Q: The target is bacteriohemerythrin: MSGFDNPVPWVMIVILITIPYIHKKLTDRQFLSWNDDLSVGIEDIDHDHKRLINLINNLQTAVLYPAGESYERQALKDLIDYTVYHFDREEELMQKYDYPDFDAHQQTHKNMIEKVNNYVDRYESDSEEAIGELLKFLKIWLIKHIAGTDQEYSDHIKQKMAAE

The starting nanobody, numbered sequentially, is: QVQLVESGGGLVQPGGSLRLSCAASRSLRRFIEVGWYRQAPGKERESVASHELFFSPKYADSVKGRFTISRDNAKNTVYLQMNSLKPEDTAVYYCTTRAPQTPDLSWGQGTQVTVSS

The two are predicted to dock like this:
Amino acid sequence: MSGFDNPVPWVMIVILITIPYIHKKLTDRQFLSWNDDLSVGIEDIDHDHKRLINLINNLQTAVLYPAGESYERQALKDLIDYTVYHFDREEELMQKYDYPDFDAHQQTHKNMIEKVNNYVDRYESDSEEAIGELLKFLKIWLIKHIAGTDQEYSDHIKQKMAAE
Amino acid sequence: QVQLVESGGGLVQPGGSLRLSCAASRSLRRFIEVGWYRQAPGKERESVASHELFFSPKYADSVKGRFTISRDNAKNTVYLQMNSLKPEDTAVYYCTTRAPQTPDLSWGQGTQVTVSS
């Protein structure tokens, strides 16, 4: 067979090899990973952030690999529950130690909650796009919040904790 | 620990309406669920309405279409609008809330609703 001179079989082999690799890379990008650069240096808060990342990934799994709408809905409820829990903990911590920018930080929490409410309203109205848009919003918002906004309070809180 | 105080109960004729209010001692934003239960004489407590944060309210079949749960976060108040009341709706009505990360409900002391001619 003189097929070694013909580039078409070799090009098709390369295409067939790269499709699963590209698919895996695109799928993996839909999941968040913890890294130590995300740490705010407060153990309870870092624990909460790791839990939130896990819960977002659980919802992402439920959307990518459906096991029934009840699993997806429960994953969404679990994420909402922990988000409320975590925001309450952050706000109590900032109030306890008199963080100067508490009102502005609390407003970012209120704004996020309002956007989540809008997405869930659409989800409850059978919008097929709502859950995917919510996941994208949550992943971007959470990382920006942890890596930026939560870092702003950490030095103040840690300084106050050390002074006790 | 949240304190819940119900009001708005009373005596009403069949077909009438009442609006129950439940004042919470803490911000309603801290709760992932609010609800109303009732207990008629000689019966078990039963859920009447519940509202999980962001999701559609759920109602007992016996009150669906007649009762509406709502909340006003600015006033820290949960409401139950009861329309087309029937003698069978006679009960003590309890407000409930549930904090995140727990299955446990917090309960008010209750308010009496009596539907009688």
């Amino acid at each position: 067979m003189s097929g070694f001179d013909n580039p078409v079989p070799w090009v098709m082999i390369v295409i067939l090899i790269t499709i699963p690799y590209i698919h895996k890379k695109l799928t993996d990008r839909q999941f968040l990973s913890w890294n130590d650069d995300l740490s705010v240096g407060i153990e309870d808060i870092d624990h909460d952030h790791k839990r939130l990342i896990n819960l977002i990934n659980n919802l992402q799994t439920a959307v990518l690999y459906p096991a029934g709408e009840s699993y997806e809905r429960q994953a969404l409820k679990d994420l909402i529950d922990y988000t409320v829990y975590h925001f309450d903990r952050e706000e109590e911590l900032m109030q306890k130690y008199d963080y100067p920018d508490f009102d502005a930080h609390q407003q970012t929490h209120k704004n996020m909650i309002e956007k989540v409410n809008n997405y869930v309203d659409r989800y409850e109205s059978d919008s097929e796009e709502a859950i995917g848009e919510l996941l994208k919003f949550l992943k971007i918002w959470l990382i920006k919040h942890i890596a930026g906004t939560d870092q702003e309070y950490s030095d103040h809180i840690k300084q106050k904790m050390a002074a006790e | 620990q949240v304190q819940l105080v119900e009001s708005g109960g009373g005596l009403v004729q069949p077909g009438g309406s009442l609006r129950l209010s439940c004042a919470a001692s803490r911000s309603l934003r801290r709760f992932i669920e609010v609800g109303w239960y009732r207990q008629a004489p000689g019966k078990e407590r039963e859920s009447v309405a519940s509202h999980e944060l962001f999701f559609s309210p759920k109602y007992a079949d016996s009150v669906k279409g007649r009762f509406t749960i709502s909340r006003d976060n600015a006033k820290n108040t949960v409401y139950l609008q009861m329309n087309s009341l029937k003698p069978e709706d006679t009960a003590v009505y309890y407000c409930t809330t549930r904090a995140p990360q727990t299955p446990d409900l917090s309960w008010g002391q209750g308010t009496q609703v009596t539907v009688s001619s």

A: All structures and binding effects here are computed predictions rather than experimental measurements.

Q: What does E52Y+F55H do in the binder's CDR2?

A: The variant is predicted to be severely damaging, with no reliable pose. In the starting design, our incumbent, E52 forms a salt bridge with target K77, while F55 rests against target L76, K77, I80, V120 and E124. Removing the charge or making the ring polar could each hurt, but the effects cannot be separated.

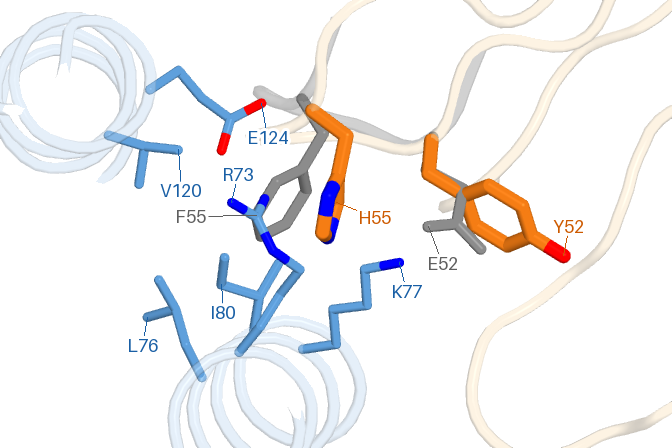
E52Y+F55H laid onto the earlier pose near K77, I80 and V120, with old side chains gray, new ones orange and target residues blue. The close-ups each come from a single predicted structure, whose polar contacts are dashed; only those that persist from model to model count as bonds in the text.

Q: What about S56Y, also in CDR2?

A: It is predicted to be tolerated, about level with the incumbent, which stays. Serine only grazes target E124. Tyrosine lies against that residue, makes a backbone hydrogen bond with it and hydrogen bonds to target S125, yet these additions bring no clear gain.

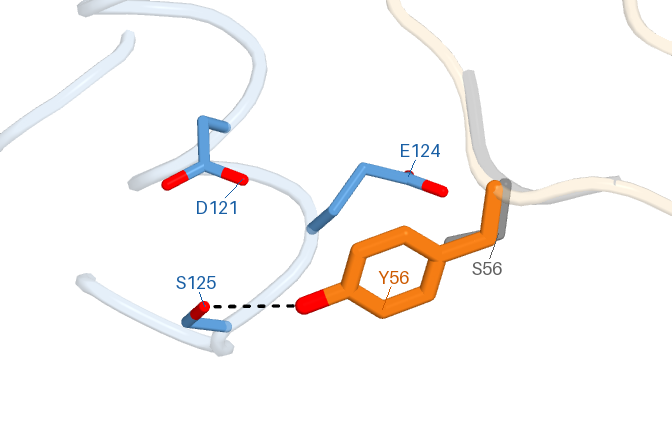
S56Y beside target D121, E124 and S125.

Q: And F54L in the same loop?

A: This variant is far less likely to bind, by the model. F54 covers a largely hydrophobic patch of target I80, I113, V116, N117 and V120. Leucine is also hydrophobic but yields no dependable pose, so shape may matter.

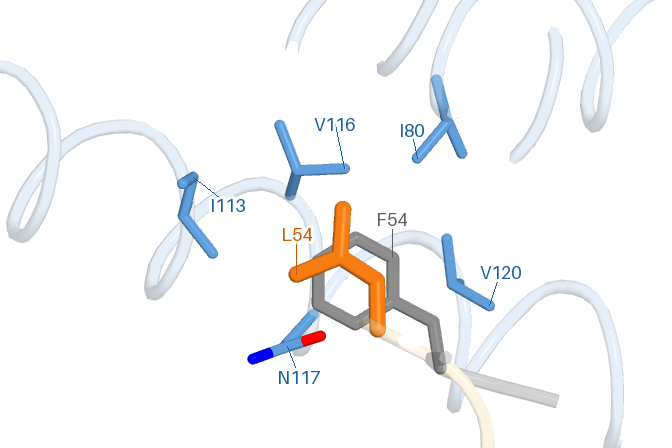
F54L by target I80, I113, V116, N117 and V120.

Q: How does R30P fare in CDR1?

A: It is computed to be highly unfavorable. R30 leans on target D88 and pairs with target E92. Proline, which leaves the pose uncertain, removes the positive charge facing these acids and may also distort the loop.

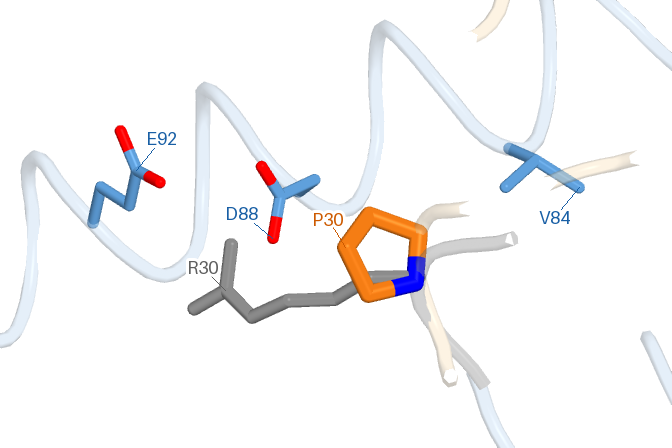
R30P near target D88 and E92.

Q: What happens with R29Q+Q101D, in CDR1 and CDR3?

A: The variant is expected to be a much weaker binder, without a trustworthy pose. R29 pairs with target E91 but sits near the like-charged target K110. Q101 hydrogen bonds to target D81 through side chain and backbone, and nestles against target Y82 and Y85. Aspartate could repel D81, though neither edit is isolated.

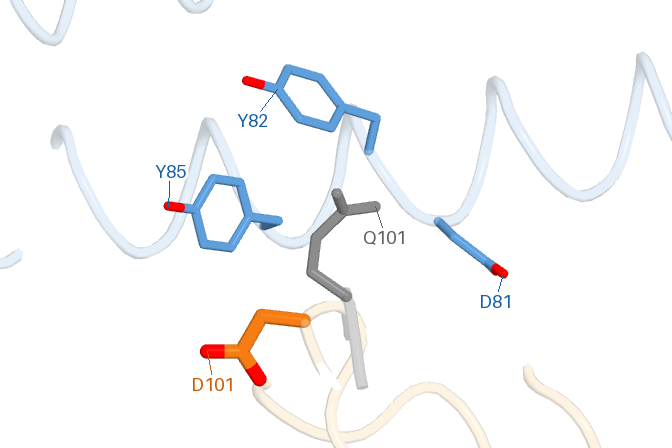
Q101D by target D81, Y82 and Y85.

Q: What about R30P+P100D?

A: By the score, it is far inferior, and its placement is unclear. The salt bridge from R30 is forfeited, and an acid replaces CDR3's P100, which sits against target D81, V84 and Y85. R30P is already very damaging alone, so this says little about P100D.

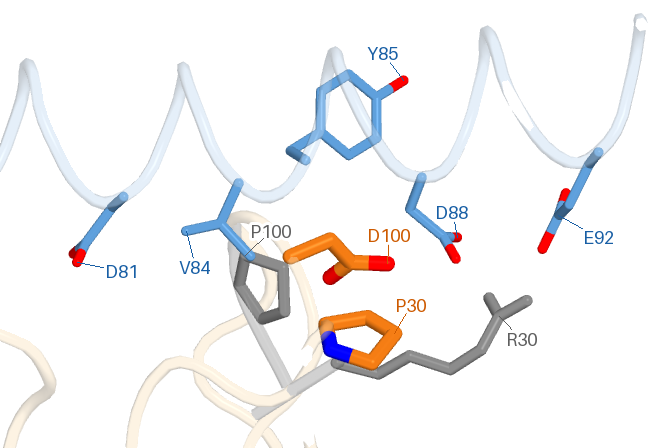
R30P+P100D near target D81, V84, Y85, D88 and E92.

Q: And R30K?

A: The edit is predicted to be advantageous, and the variant becomes the incumbent. Lysine keeps the contact with target D88 and forms a salt bridge there, replacing arginine's bridge to target E92. The shorter cation may fit D88 better.

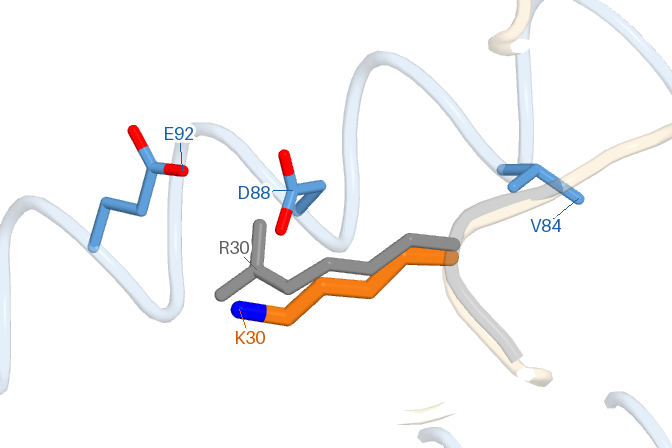
R30K near target D88 and E92.

Q: What does S56Y do alongside K30?

A: It is computed to be roughly neutral and is not kept. Tyrosine again turns a glancing contact into packing on target E124 and hydrogen bonds with E124 and S125. Extra contacts need not improve a design.

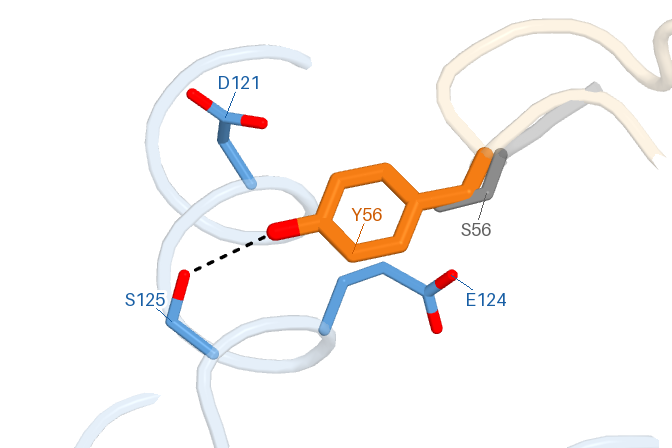
S56Y beside target D121, E124 and S125.

Q: How about Q101R?

A: The model makes this variant much less likely to bind. Arginine might seem a natural partner for target D81, but no convincing pose emerges. Its longer side chain may be unable to reproduce glutamine's hydrogen bonding while fitting against target Y82 and Y85.

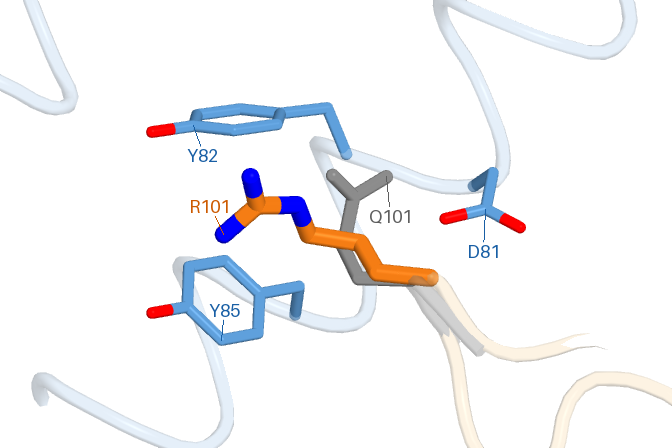
Q101R by target D81, Y82 and Y85.

Q: And Q101I?

A: A far weaker binder is expected, with no settled pose. Isoleucine offers nonpolar surface to the target's two tyrosines, but its side chain cannot hydrogen bond to target D81 as glutamine's does.

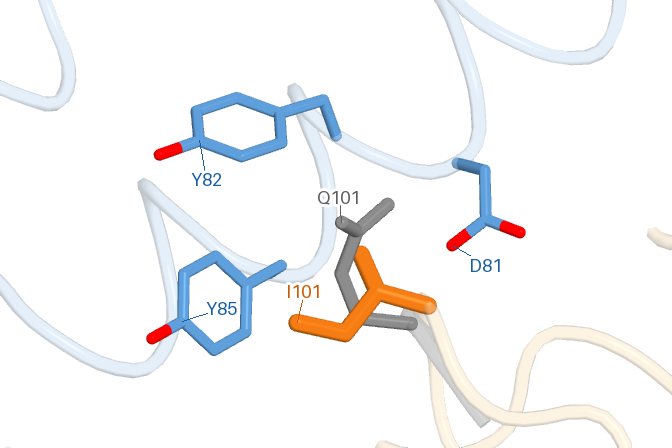
Q101I by target D81, Y82 and Y85.

Q: What of Q101P?

A: This too is predicted to be very damaging, and the pose is unreliable. Proline lacks both the side-chain amide and a backbone NH, endangering both hydrogen bonds to target D81. Together, these replacements suggest that glutamine's particular length and polarity suit the site.

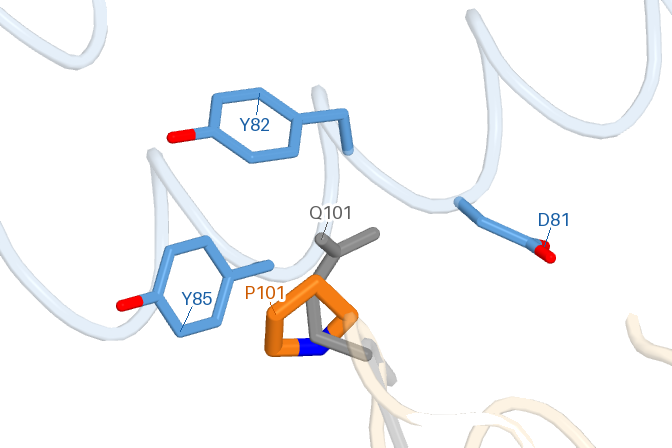
Q101P by target D81, Y82 and Y85.

Q: What does P100I do next door?

A: It is computed to be strongly unfavorable, giving no credible pose. Isoleucine could in principle take over proline's packing on target D81, V84 and Y85. The compact, rigid ring may be what fits there and holds the binder's Q101 in position.

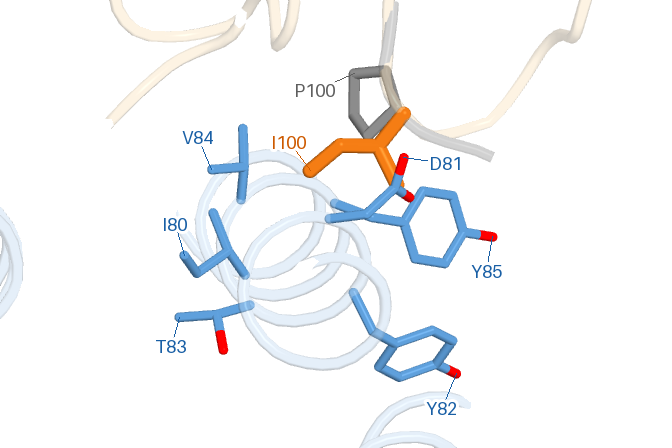
P100I laid onto the earlier pose near target D81, V84 and Y85.

Q: How does R29E fare?

A: It is superior by the score and joins K30 in the new incumbent. Arginine's salt bridge to target E91 disappears, but so does its like-charge encounter with target K110. Glutamate only brushes target V84 and K110. Meanwhile, binder K30 picks up the bridge to E91, and binder S56 gains a hydrogen bond to target E124. Relieved repulsion and these new contacts plausibly explain the gain.

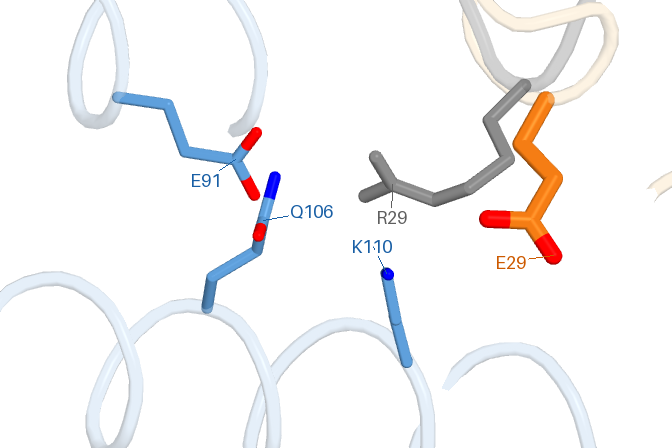
R29E near target E91 and K110.

Q: What about I32V+F54V, in CDR1 and CDR2?

A: This variant is expected to be a stronger binder, and both edits enter the incumbent. V32 keeps isoleucine's contacts with target D81 and V84. V54 retains target I80, V116, N117 and V120, while binder L53 takes over target I113. Binder F55 loses target I80, but binder E29 now packs and forms a salt bridge with target K110.

Smaller side chains may let the loops settle differently, though neither edit can be credited alone. The contacts do not explain why valine is accepted at 54 here when leucine is so damaging in the starting design.

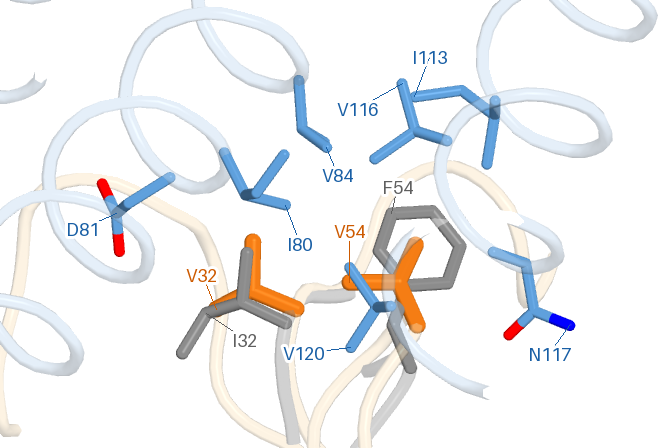
I32V+F54V by target I80, D81, V84, V116, N117 and V120.

Q: And K58Y+R98E?

A: The pair is predicted to be heavily damaging, with no well-defined pose. K58Y removes a positive charge near target K77, which might seem helpful. R98E, in CDR3, swaps a salt bridge with target D81 for potential repulsion. That reversal is the likelier cause, but it is not tested separately.

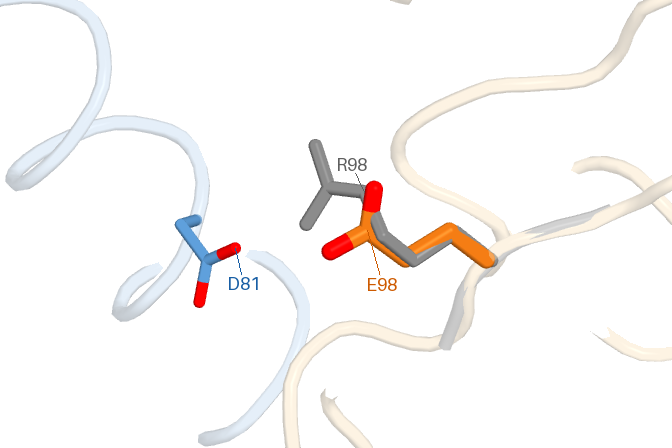
R98E laid onto the earlier pose beside target D81.

Q: What happens with E29W+F55I?

A: The variant is markedly inferior by the score. Tryptophan spreads over target K110, I113 and E114 but gives up the salt bridge. Whereas F55 contacts target R73, L76, K77, V120 and E124, isoleucine only skims the last three.

Binder L53 also loses target I113, and binder V54 trades target V116 and N117 for L76. A new bridge from binder R26 to target D88 apparently cannot compensate. Either edit could contribute to the drop.

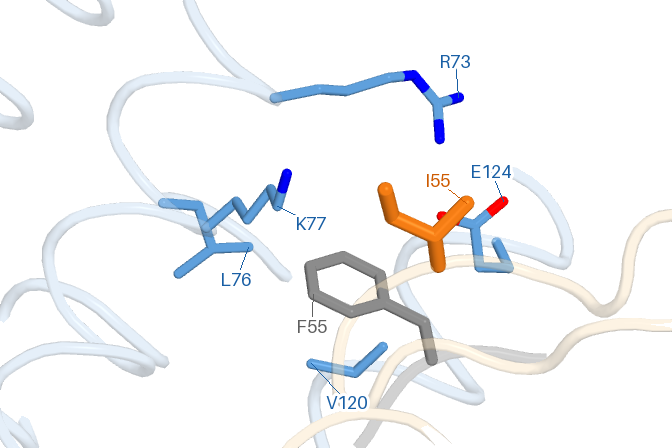
F55I by target R73, L76, K77, V120 and E124.

Q: And F55V alone?

A: It is much less likely to bind, by the model, so the incumbent stands. Valine keeps only target R73 and K77. Binder L53 moves from target I113 to I80, and binder V54 from target V116 and N117 to L76 and K77. This resembles the shift in the F55I variant, suggesting that phenylalanine's broad ring holds CDR2 in place.

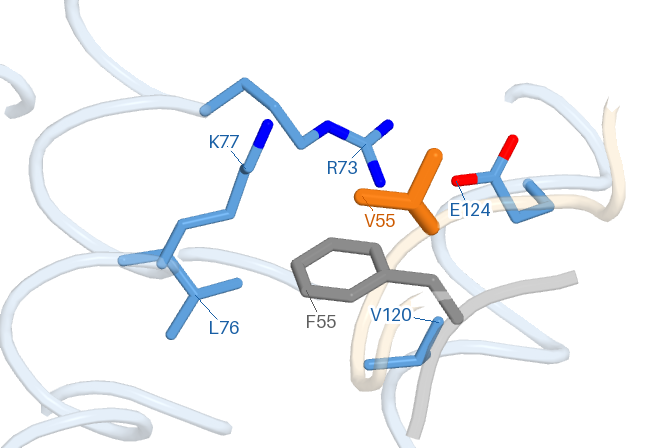
F55V by target R73, L76, K77, V120 and E124.

Q: Which design is best overall?

A: The incumbent carrying R29E+R30K+I32V+F54V is expected to be a much stronger binder than the start, and its modelled interface is confident.

Its sequence is: QVQLVESGGGLVQPGGSLRLSCAASRSLEKFVEVGWYRQAPGKERESVASHELVFSPKYADSVKGRFTISRDNAKNTVYLQMNSLKPEDTAVYYCTTRAPQTPDLSWGQGTQVTVSS

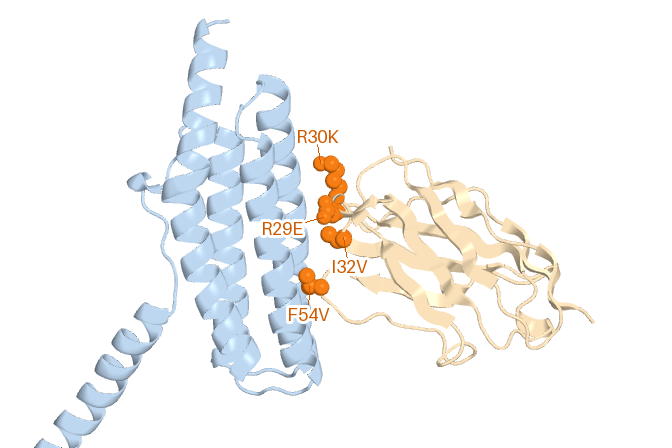
The final complex, with the target pale blue, the binder pale orange and side chains that differ from the start as orange spheres.

Q: What does this target want from a binder?

A: The predictions favor hydrophobic CDR2 side chains against the target's helices. Binder F55 supplies a large ring spanning target R73, L76, K77, V120 and E124, while binder L53 and V54 cover the patch around target I80, I113, V116 and V120. In CDR3, they favor rigid P100 against target V84 and Y85, and Q101's amide bonded to target D81.

Around these contacts, the favored design matches charges: binder E29 with target K110, binder K30 with target D88, binder E52 with target K77, and binder R98 with target D81. The last two pairings, like the small V32, are not tested in isolation. Position 56 accepts serine or tyrosine.

The predictions argue against shrinking F55, replacing P100 or Q101, and placing proline at 30, leucine at 54 or arginine at 29.